Tuning a nanobody against a bacterial MoaD/ThiS family protein

The surface this nanobody covers, on a bacterial MoaD/ThiS family protein, runs across several strands, over a neighbouring loop and out along the C-terminal tail. It mixes aromatic and aliphatic side chains with polar and charged ones. All structures and verdicts here come from prediction rather than measurement.

Target sequence: MQVHYYGGTAEAAGTSEETVETPTGLSVNQLLDHLRNLHPGLGRLLGVCTLFVDGSAVRGEQIVPARAQVEVLPPFAGG

Starting nanobody: QVQLQESGGGLVQAGGSLRLSCAASGSIRRLVELGWYRQAPGKEREFVAGISVLGDTFYADSVKGRFTISRDNDTVYLQMNSLKPEDTAVYYCAAHVLDLGSGRRLIRYWGQGTQVTVSS

Co-folded model of the target and the binder:
Amino acid sequence: MQVHYYGGTAEAAGTSEETVETPTGLSVNQLLDHLRNLHPGLGRLLGVCTLFVDGSAVRGEQIVPARAQVEVLPPFAGG
Amino acid sequence: QVQLQESGGGLVQAGGSLRLSCAASGSIRRLVELGWYRQAPGKEREFVAGISVLGDTFYADSVKGRFTISRDNDTVYLQMNSLKPEDTAVYYCAAHVLDLGSGRRLIRYWGQGTQVTVSS
Repeated sequence: MQVHYYGGTAEAAGTSEETVETPTGLSVNQLLDHLRNLHPGLGRLLGVCTLFVDGSAVRGEQIVPARAQVEVLPPFAGG
Repeated sequence: QVQLQESGGGLVQAGGSLRLSCAASGSIRRLVELGWYRQAPGKEREFVAGISVLGDTFYADSVKGRFTISRDNDTVYLQMNSLKPEDTAVYYCAAHVLDLGSGRRLIRYWGQGTQVTVSS
């Protein structure tokens, strides 16, 4: 999957985008846990972000396909 | 283009309540967050409250417990209770919209503002 970061999340991740390799889709919760491990600087910020997958907002146990386009969006307070 | 129209401002005595509304219209694709900022005379515009497209809410510490943000489709509301003179400001509606067109941009739109005046 391709992950895109915006505003303060891009700074915390050290990049505006990255490829996350996974053999199958992940739930949003699983993806967030993976991104926290990959980028410890995102930890607190990810808890207040909104995720879009292929142009639609998602959360919780919704499945993110292995080839999805993911957007990580910080709230107004962060930006 | 997104257009934001605020309403519900006015004059109220300290301890009173007001309810602000903001209607968002136009080319609203991939709305991320709606919210409120305020600006008092001689001060910088400050964040007040926000609500994400998924319903998560955020508040400035100065208004937490007194103000409640809510959303119905493309309309956002701010219920303001226990108002204080220091809440006097122009209140601006704001929207964050994700643009995936020719580039990836998070765009912020502003309303024209509505005056809130709290007398002591």

On the target, the strands present His4, Tyr6, Phe52, Gln69, Glu71 and Leu73, the loop runs from Gly55 to Arg59, and the tail offers Pro74, Pro75, Phe76 and Ala77. Numbering is sequential along each chain and follows no antibody scheme. Each variant is built on, and compared with, the best design so far, called the template.

1. The binder's Ala95, in CDR3, only grazes target Phe76. What is the verdict on A95Q? Result: strongly detrimental, by prediction. The variant cannot be placed on the target with confidence, so there are no new contacts to read. Glutamine may be too large for this spot at the base of the loop.

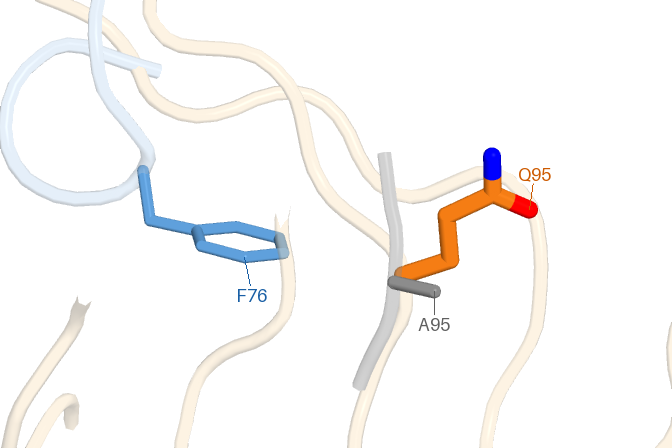
Close-up of A95Q near target Phe76, with the variant laid onto the earlier design's pose, the old side chain gray, the new one orange and the target blue. Dashes in these pictures mark polar contacts in a single prediction; the description keeps to bonds found in a majority of the models.

2. In the binder's CDR1, Leu34 also has only marginal contact with target Phe76. Does L34M disrupt association with the target? Result: no, predicted association is promoted, and this becomes the template. Methionine touches Phe76 just as lightly, so the contacts don't explain the gain. Its flexible chain may fit better within the nanobody itself.

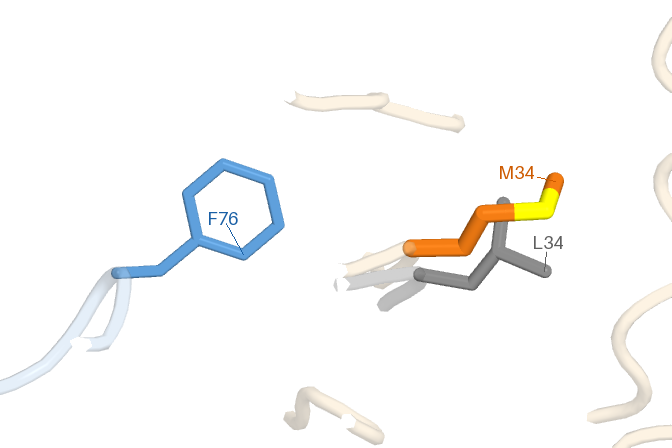
Close-up of L34M with target Phe76.

3. Binder Arg30, in CDR1, rests against target Phe52 and Gly55. Should R30G be avoided? Result: yes, predicted binding drops. Glycine keeps only a trace of contact with Phe52. Arginine's long hydrocarbon stem probably helps cover that ring, and glycine has no side chain to offer in its place.

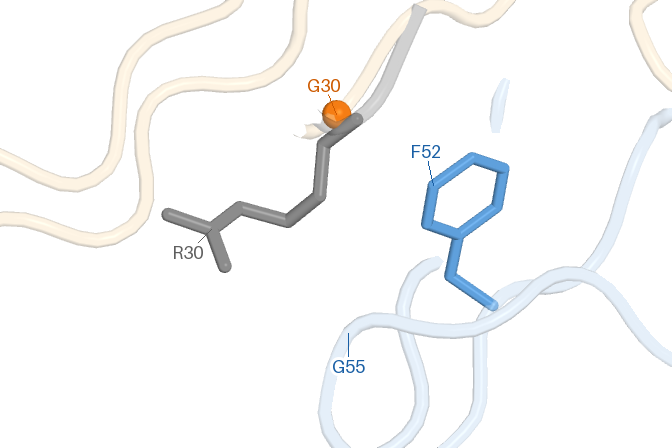
Close-up of R30G with target Phe52 and Gly55.

4. The template's Leu100, in CDR3, lies against target Glu71. Verdict on L100V? Result: detrimental in the model. Valine hardly reaches Glu71, and binder Leu98 loses its contact with target Phe52. The shorter side chain, branched close to the backbone, may alter how CDR3 settles onto the strands.

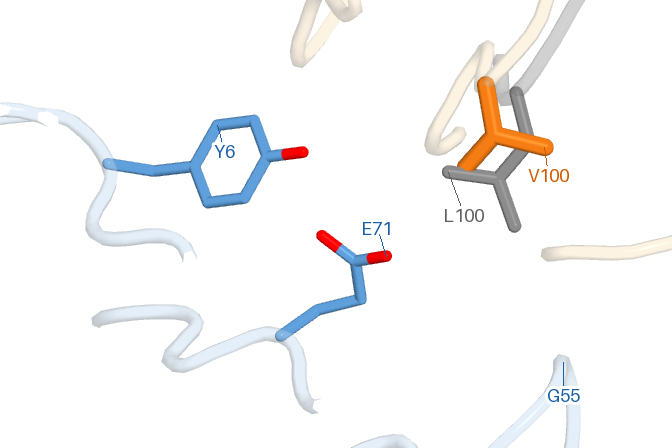
Close-up of L100V with target Tyr6, Gly55 and Glu71.

5. Binder Glu33 meets target Pro75 and Phe76, binder Leu54 meets target Ala57 and Arg59, and binder Leu106 meets target Tyr6 and Leu73. The binder's Gly55 has no consistent partner. Do E33D, L54A, G55L and L106P together disrupt association? Result: yes, predicted association is severely disrupted. No reliable arrangement of the complex emerges. Shortened side chains or a strained backbone could be responsible, but no single change can be blamed.

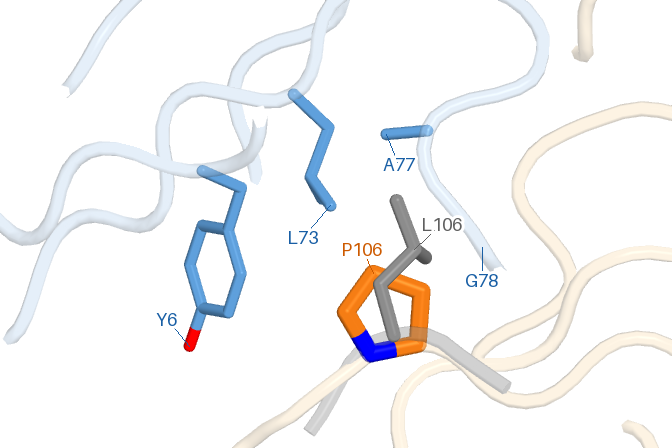
Close-up of L106P with target Tyr6, Leu73, Ala77 and Gly78.

6. Gly35, in the binder's CDR1, just brushes target Phe76. Should G35R be avoided? Result: yes, computed binding drops sharply. Arginine contacts Phe76 and hydrogen-bonds to its backbone, and binder Leu106 now reaches it too. However, binder Glu33 stops packing against target Pro75 and Phe76, and binder Tyr37 also loses Phe76. Glycine likely leaves room that the target's ring needs to sit among its usual partners.

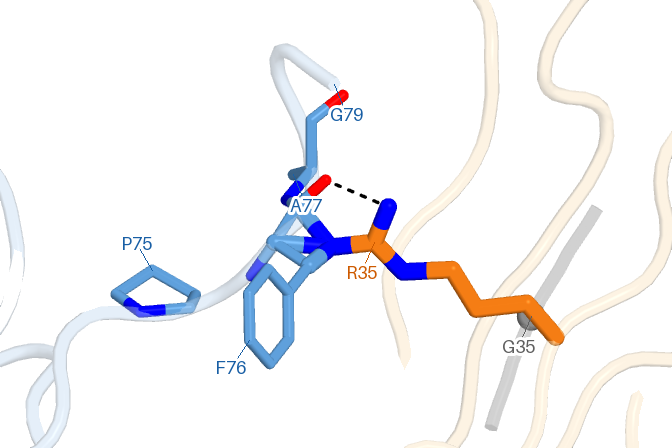
Close-up of G35R with target Pro75, Phe76, Ala77 and Gly79.

7. In CDR2, binder Leu54 leans on target Ala57 and Arg59, with a backbone hydrogen bond to the latter. Verdict on L54P? Result: predicted to be strongly detrimental. Proline touches target Thr50, Ala57 and Arg59 but lacks the hydrogen bond. Binder Arg30 and Val53 both lose target Phe52, and Arg30 also loses target Gly55. Such widespread losses suggest that proline's rigid backbone reshapes the loop and shifts its neighbours.

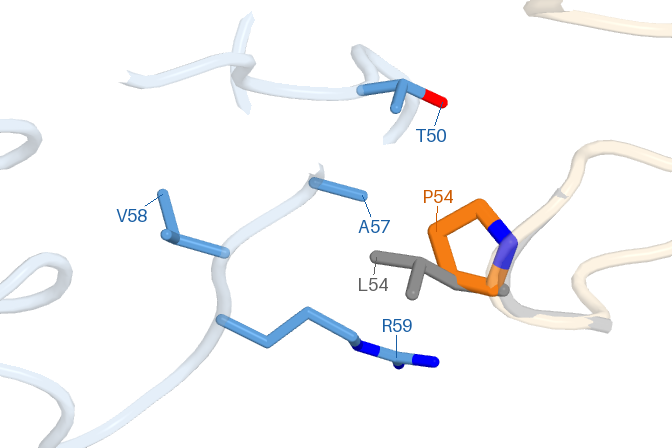
Close-up of L54P with target Thr50, Ala57, Val58 and Arg59.

8. Binder His96, in CDR3, sits against target Phe76. Does H96K disrupt association? Result: no, modelled association is promoted, and the change joins L34M in the template. Lysine keeps the Phe76 contact and adds a hydrogen bond to the backbone of target Pro74. It plausibly suits the tail because its hydrocarbon stem can line the ring while its amino group reaches a backbone carbonyl.

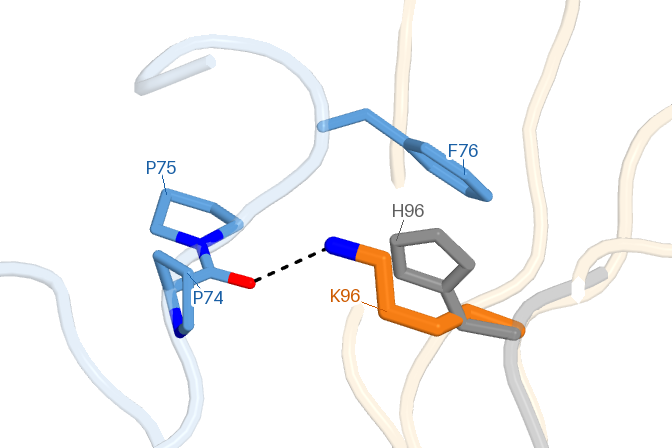
Close-up of H96K with target Pro74, Pro75 and Phe76.

9. Arg105, in the binder's CDR3, makes only glancing contact with target Tyr6. Should R105Y be avoided? Result: yes, binding is expected to drop. Tyrosine stays just as peripheral, and the contacts offer no explanation for the loss.

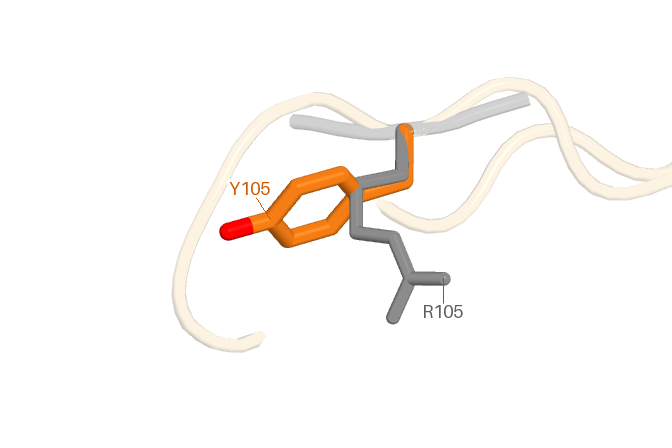
Close-up of R105Y, with no target residue near enough to be drawn.

10. On the binder, Gly35 grazes target Phe76, Val53 touches target Phe52, and Lys96 engages target Pro74 and Phe76. Binder Arg104 hydrogen-bonds to target His4 and Gln69 and forms a salt bridge with target Glu71. Verdict on G35N, V53W, K96M and R104K together? Result: strongly detrimental, by prediction. The model finds no trustworthy placement for this variant. Crowding near Phe76 and the loss of hydrogen-bonding groups are both plausible causes, but the changes cannot be separated.

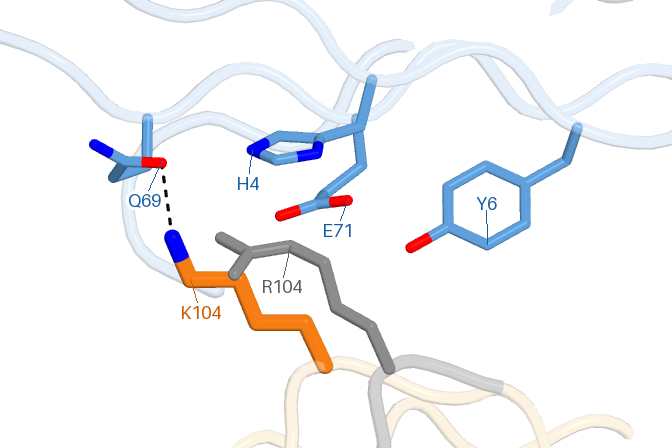
Close-up of R104K with target His4, Tyr6, Gln69 and Glu71.

11. In the current template, binder Leu100 only skims target Tyr6, Gly55 and Glu71. Does L100G disrupt association? Result: yes, computed association is disrupted. Glycine makes no lasting contact, and binder Arg104 loses its hydrogen bond to target His4. As with valine here, another CDR3 residue gives up a contact, which suggests that leucine helps support the loop.

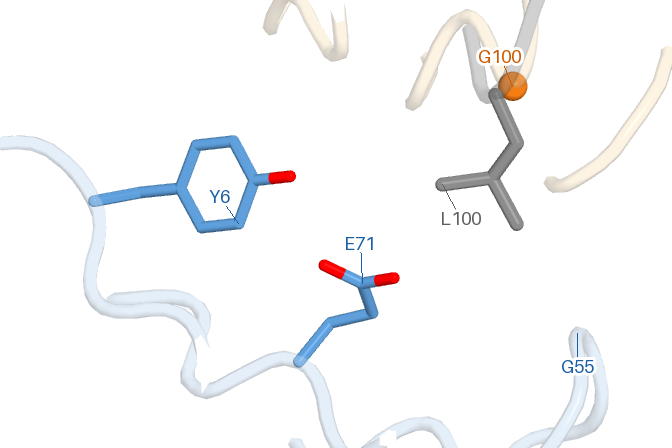
Close-up of L100G with target Tyr6, Gly55 and Glu71.

12. Binder Leu54 contacts target Ala57 and Arg59, while binder Leu98 spans target Tyr6, Phe52, Glu71 and Leu73. Binder Leu106 meets target Tyr6 and Leu73, and binder Arg108 flanks target Phe76. Should the combination of L54F, L98I, L106V and R108I be avoided? Result: no, it boosts predicted binding, and all four changes enter the template. Phe54 adds target Val58 but gives up the backbone hydrogen bond to Arg59. Ile98 releases Glu71, Val106 releases Leu73, Ile108 keeps Phe76, and binder Val53 leaves Phe52. Broader cover of the target loop or a greasier setting for Phe76 might outweigh those losses, though no change can be credited alone.

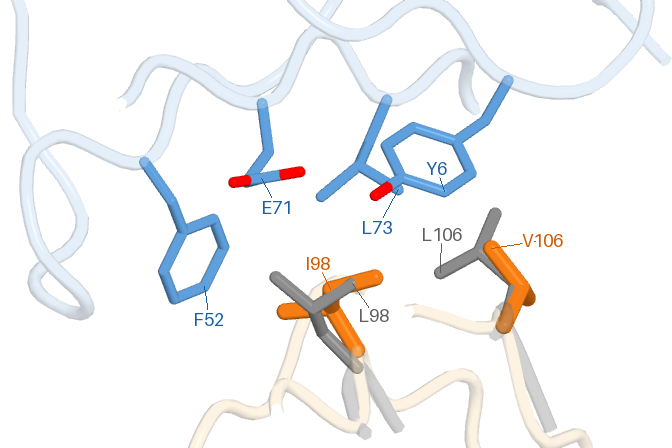
Close-up of L98I and L106V with target Tyr6, Phe52, Glu71 and Leu73.

13. Binder Ile98 now sits on the patch formed by target Tyr6, Phe52 and Leu73. Verdict on I98S? Result: strongly detrimental in the model. Serine retains Phe52 and Leu73, loses Tyr6 and hydrogen-bonds to target Glu71, whose salt bridge with binder Arg104 disappears. Binder Arg30 gains a hydrogen bond to the backbone of target Gly55. The new bonds apparently cannot make up for the lost hydrophobic bulk and charge pairing.

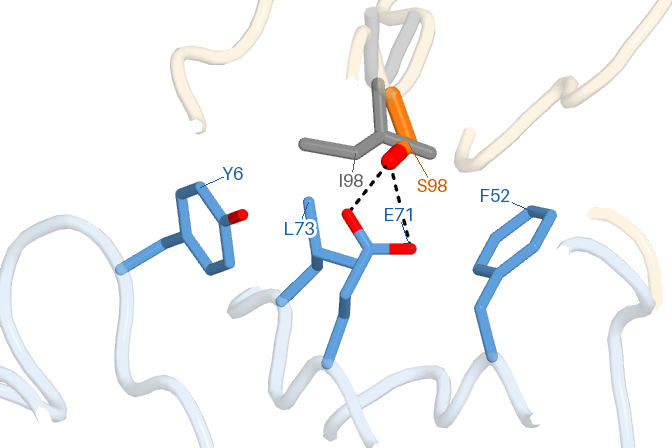
Close-up of I98S with target Tyr6, Phe52, Glu71 and Leu73.

14. Binder Arg30 touches target Phe52, and binder Phe58 covers target Val48 and Pro75. Binder Ile98 occupies the target's Tyr6, Phe52 and Leu73 patch, with binder Val106 also on Tyr6. Do R30G, F58H, I98L and V106I together disrupt association? Result: yes, severely, according to the prediction. Gly30 scarcely reaches Phe52, and His58 loses Val48 while hydrogen-bonding to the backbone of target Phe76. Leu98 adds target Glu71, Ile106 adds Leu73, and binder Lys96 gains a hydrogen bond to the Pro75 backbone. R30G, unfavourable alone in an earlier template, probably contributes, but its share is unknown.

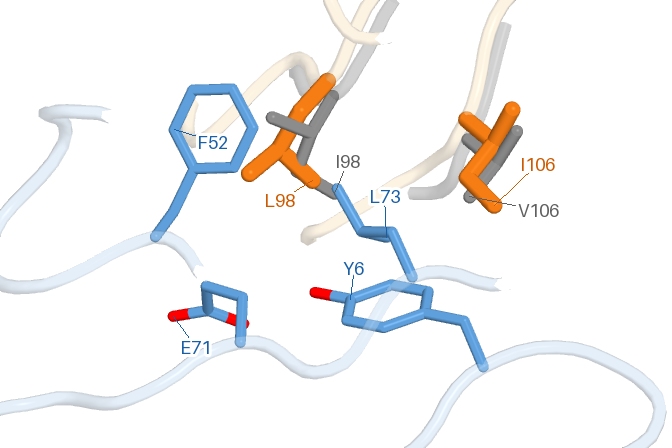
Close-up of I98L and V106I with target Tyr6, Phe52, Glu71 and Leu73.

15. In CDR1, binder Glu33 lies along target Pro75 and Phe76 and hydrogen-bonds to the Phe76 backbone. Should E33D be avoided? Result: yes, predicted binding falls steeply. Aspartate keeps the same contacts, while binder Arg30 gains a hydrogen bond to the backbone of target Gly55 and binder Phe58 reaches target Ala77. The contacts don't account for the drop, though the shorter side chain may hold its partners only with poorer geometry.

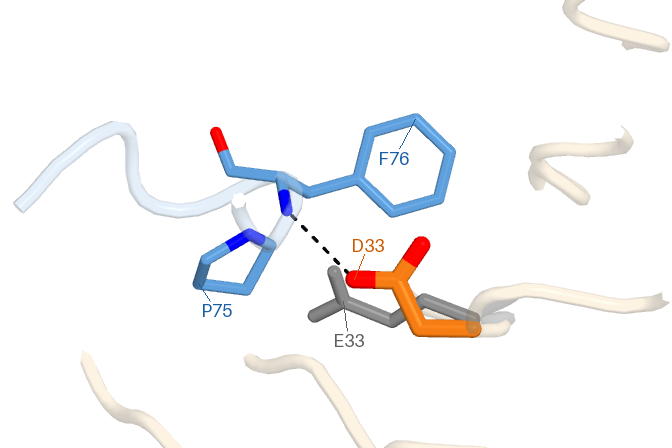
Close-up of E33D with target Pro75 and Phe76.

16. Ala94, at the start of the binder's CDR3, nestles against target Phe76. Verdict on A94F? Result: computed to be strongly detrimental. The new ring still touches Phe76, and binder Phe58 picks up target Ala77, but binder Glu33 no longer packs against Phe76. As with G35R, extra bulk seems to intrude on the space for the target's ring.

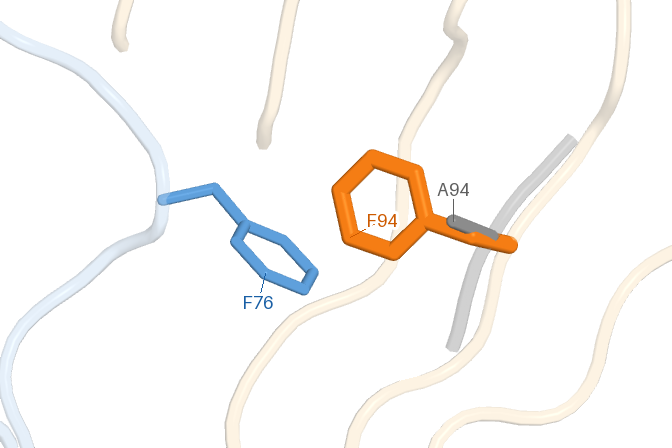
Close-up of A94F with target Phe76.

17. Binder Phe54 covers Ala57, Val58 and Arg59 of the target loop. Does F54Y disrupt association? Result: no, predicted association is essentially unaffected, and the template keeps phenylalanine. Tyrosine holds those contacts, adds target Thr50 and hydrogen-bonds to the backbones of target Leu51 and Val58. These bonds may only repay the cost of taking its hydroxyl out of water.

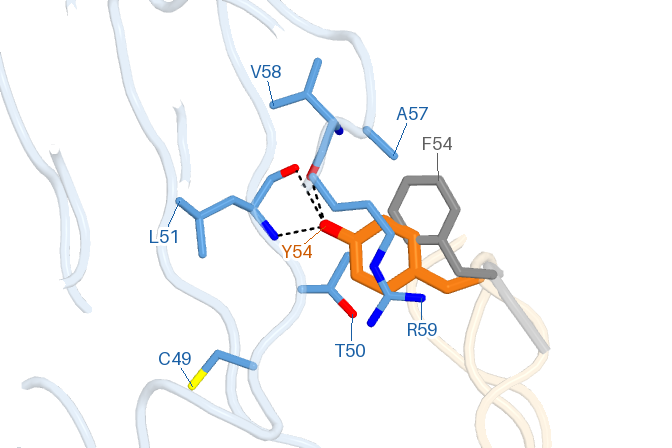
Close-up of F54Y with target Thr50, Leu51, Ala57, Val58 and Arg59.

18. Leu31, in the binder's CDR1, has only faint contact with target Phe52. Should L31F be avoided? Result: yes, modelled binding drops. Phenylalanine engages Phe52 no more than leucine does, so the contacts leave the loss unexplained.

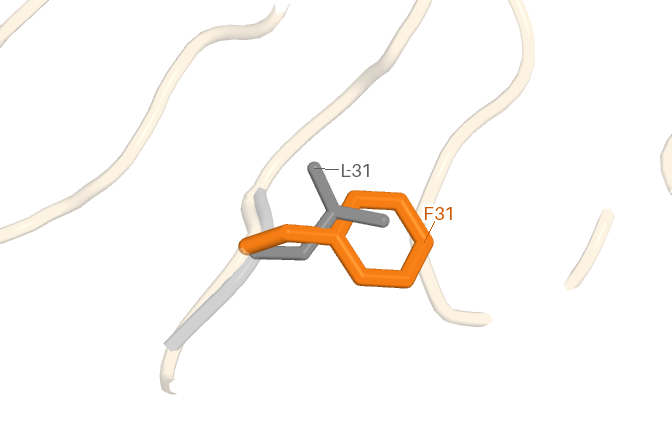
Close-up of L31F, with no target residue near enough to be drawn.

The best design overall carries L34M, L54F, H96K, L98I, L106V and R108I. It is predicted to be far better than the starting nanobody, and its interface is modelled with confidence.

Final nanobody: QVQLQESGGGLVQAGGSLRLSCAASGSIRRLVEMGWYRQAPGKEREFVAGISVFGDTFYADSVKGRFTISRDNDTVYLQMNSLKPEDTAVYYCAAKVIDLGSGRRVIIYWGQGTQVTVSS

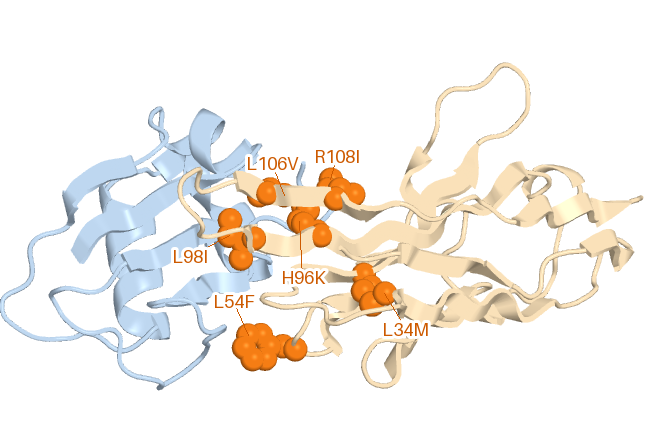
The whole final complex, with the target pale blue, the binder pale orange and the side chains that differ from the start as orange spheres.

What does this target want from a binder? At the tail, the predictions favor a roomy, largely hydrophobic pocket for target Phe76, lined by binder Tyr37, Phe47, Ala94 and Ile108. Long polar side chains, binder Glu33 and Lys96, reach the tail's backbone, while binder Phe58 covers target Val48 and Pro75. Methionine is preferred to leucine at binder position 34, despite little direct contact.

Across the strands, they favor a branched hydrophobic residue at binder position 98 for target Tyr6, Phe52 and Leu73, flanked by binder Arg30, Val32 and Val106. At the polar edge, binder Arg104 pairs with target Gln69 and Glu71, with binder Leu100 alongside. The target loop accepts phenylalanine or tyrosine about equally at binder position 54, near the salt bridge from binder Asp56 to target Arg59.

In the binder, the predictions argue against bulk at positions 35, 94 and 95, proline at 54, serine at 98, and shorter side chains at 30, 33 and 100. The aromatic replacements tried at 31 and 105 also fare worse. An added hydrogen bond looks most promising where it leaves the surrounding packing intact.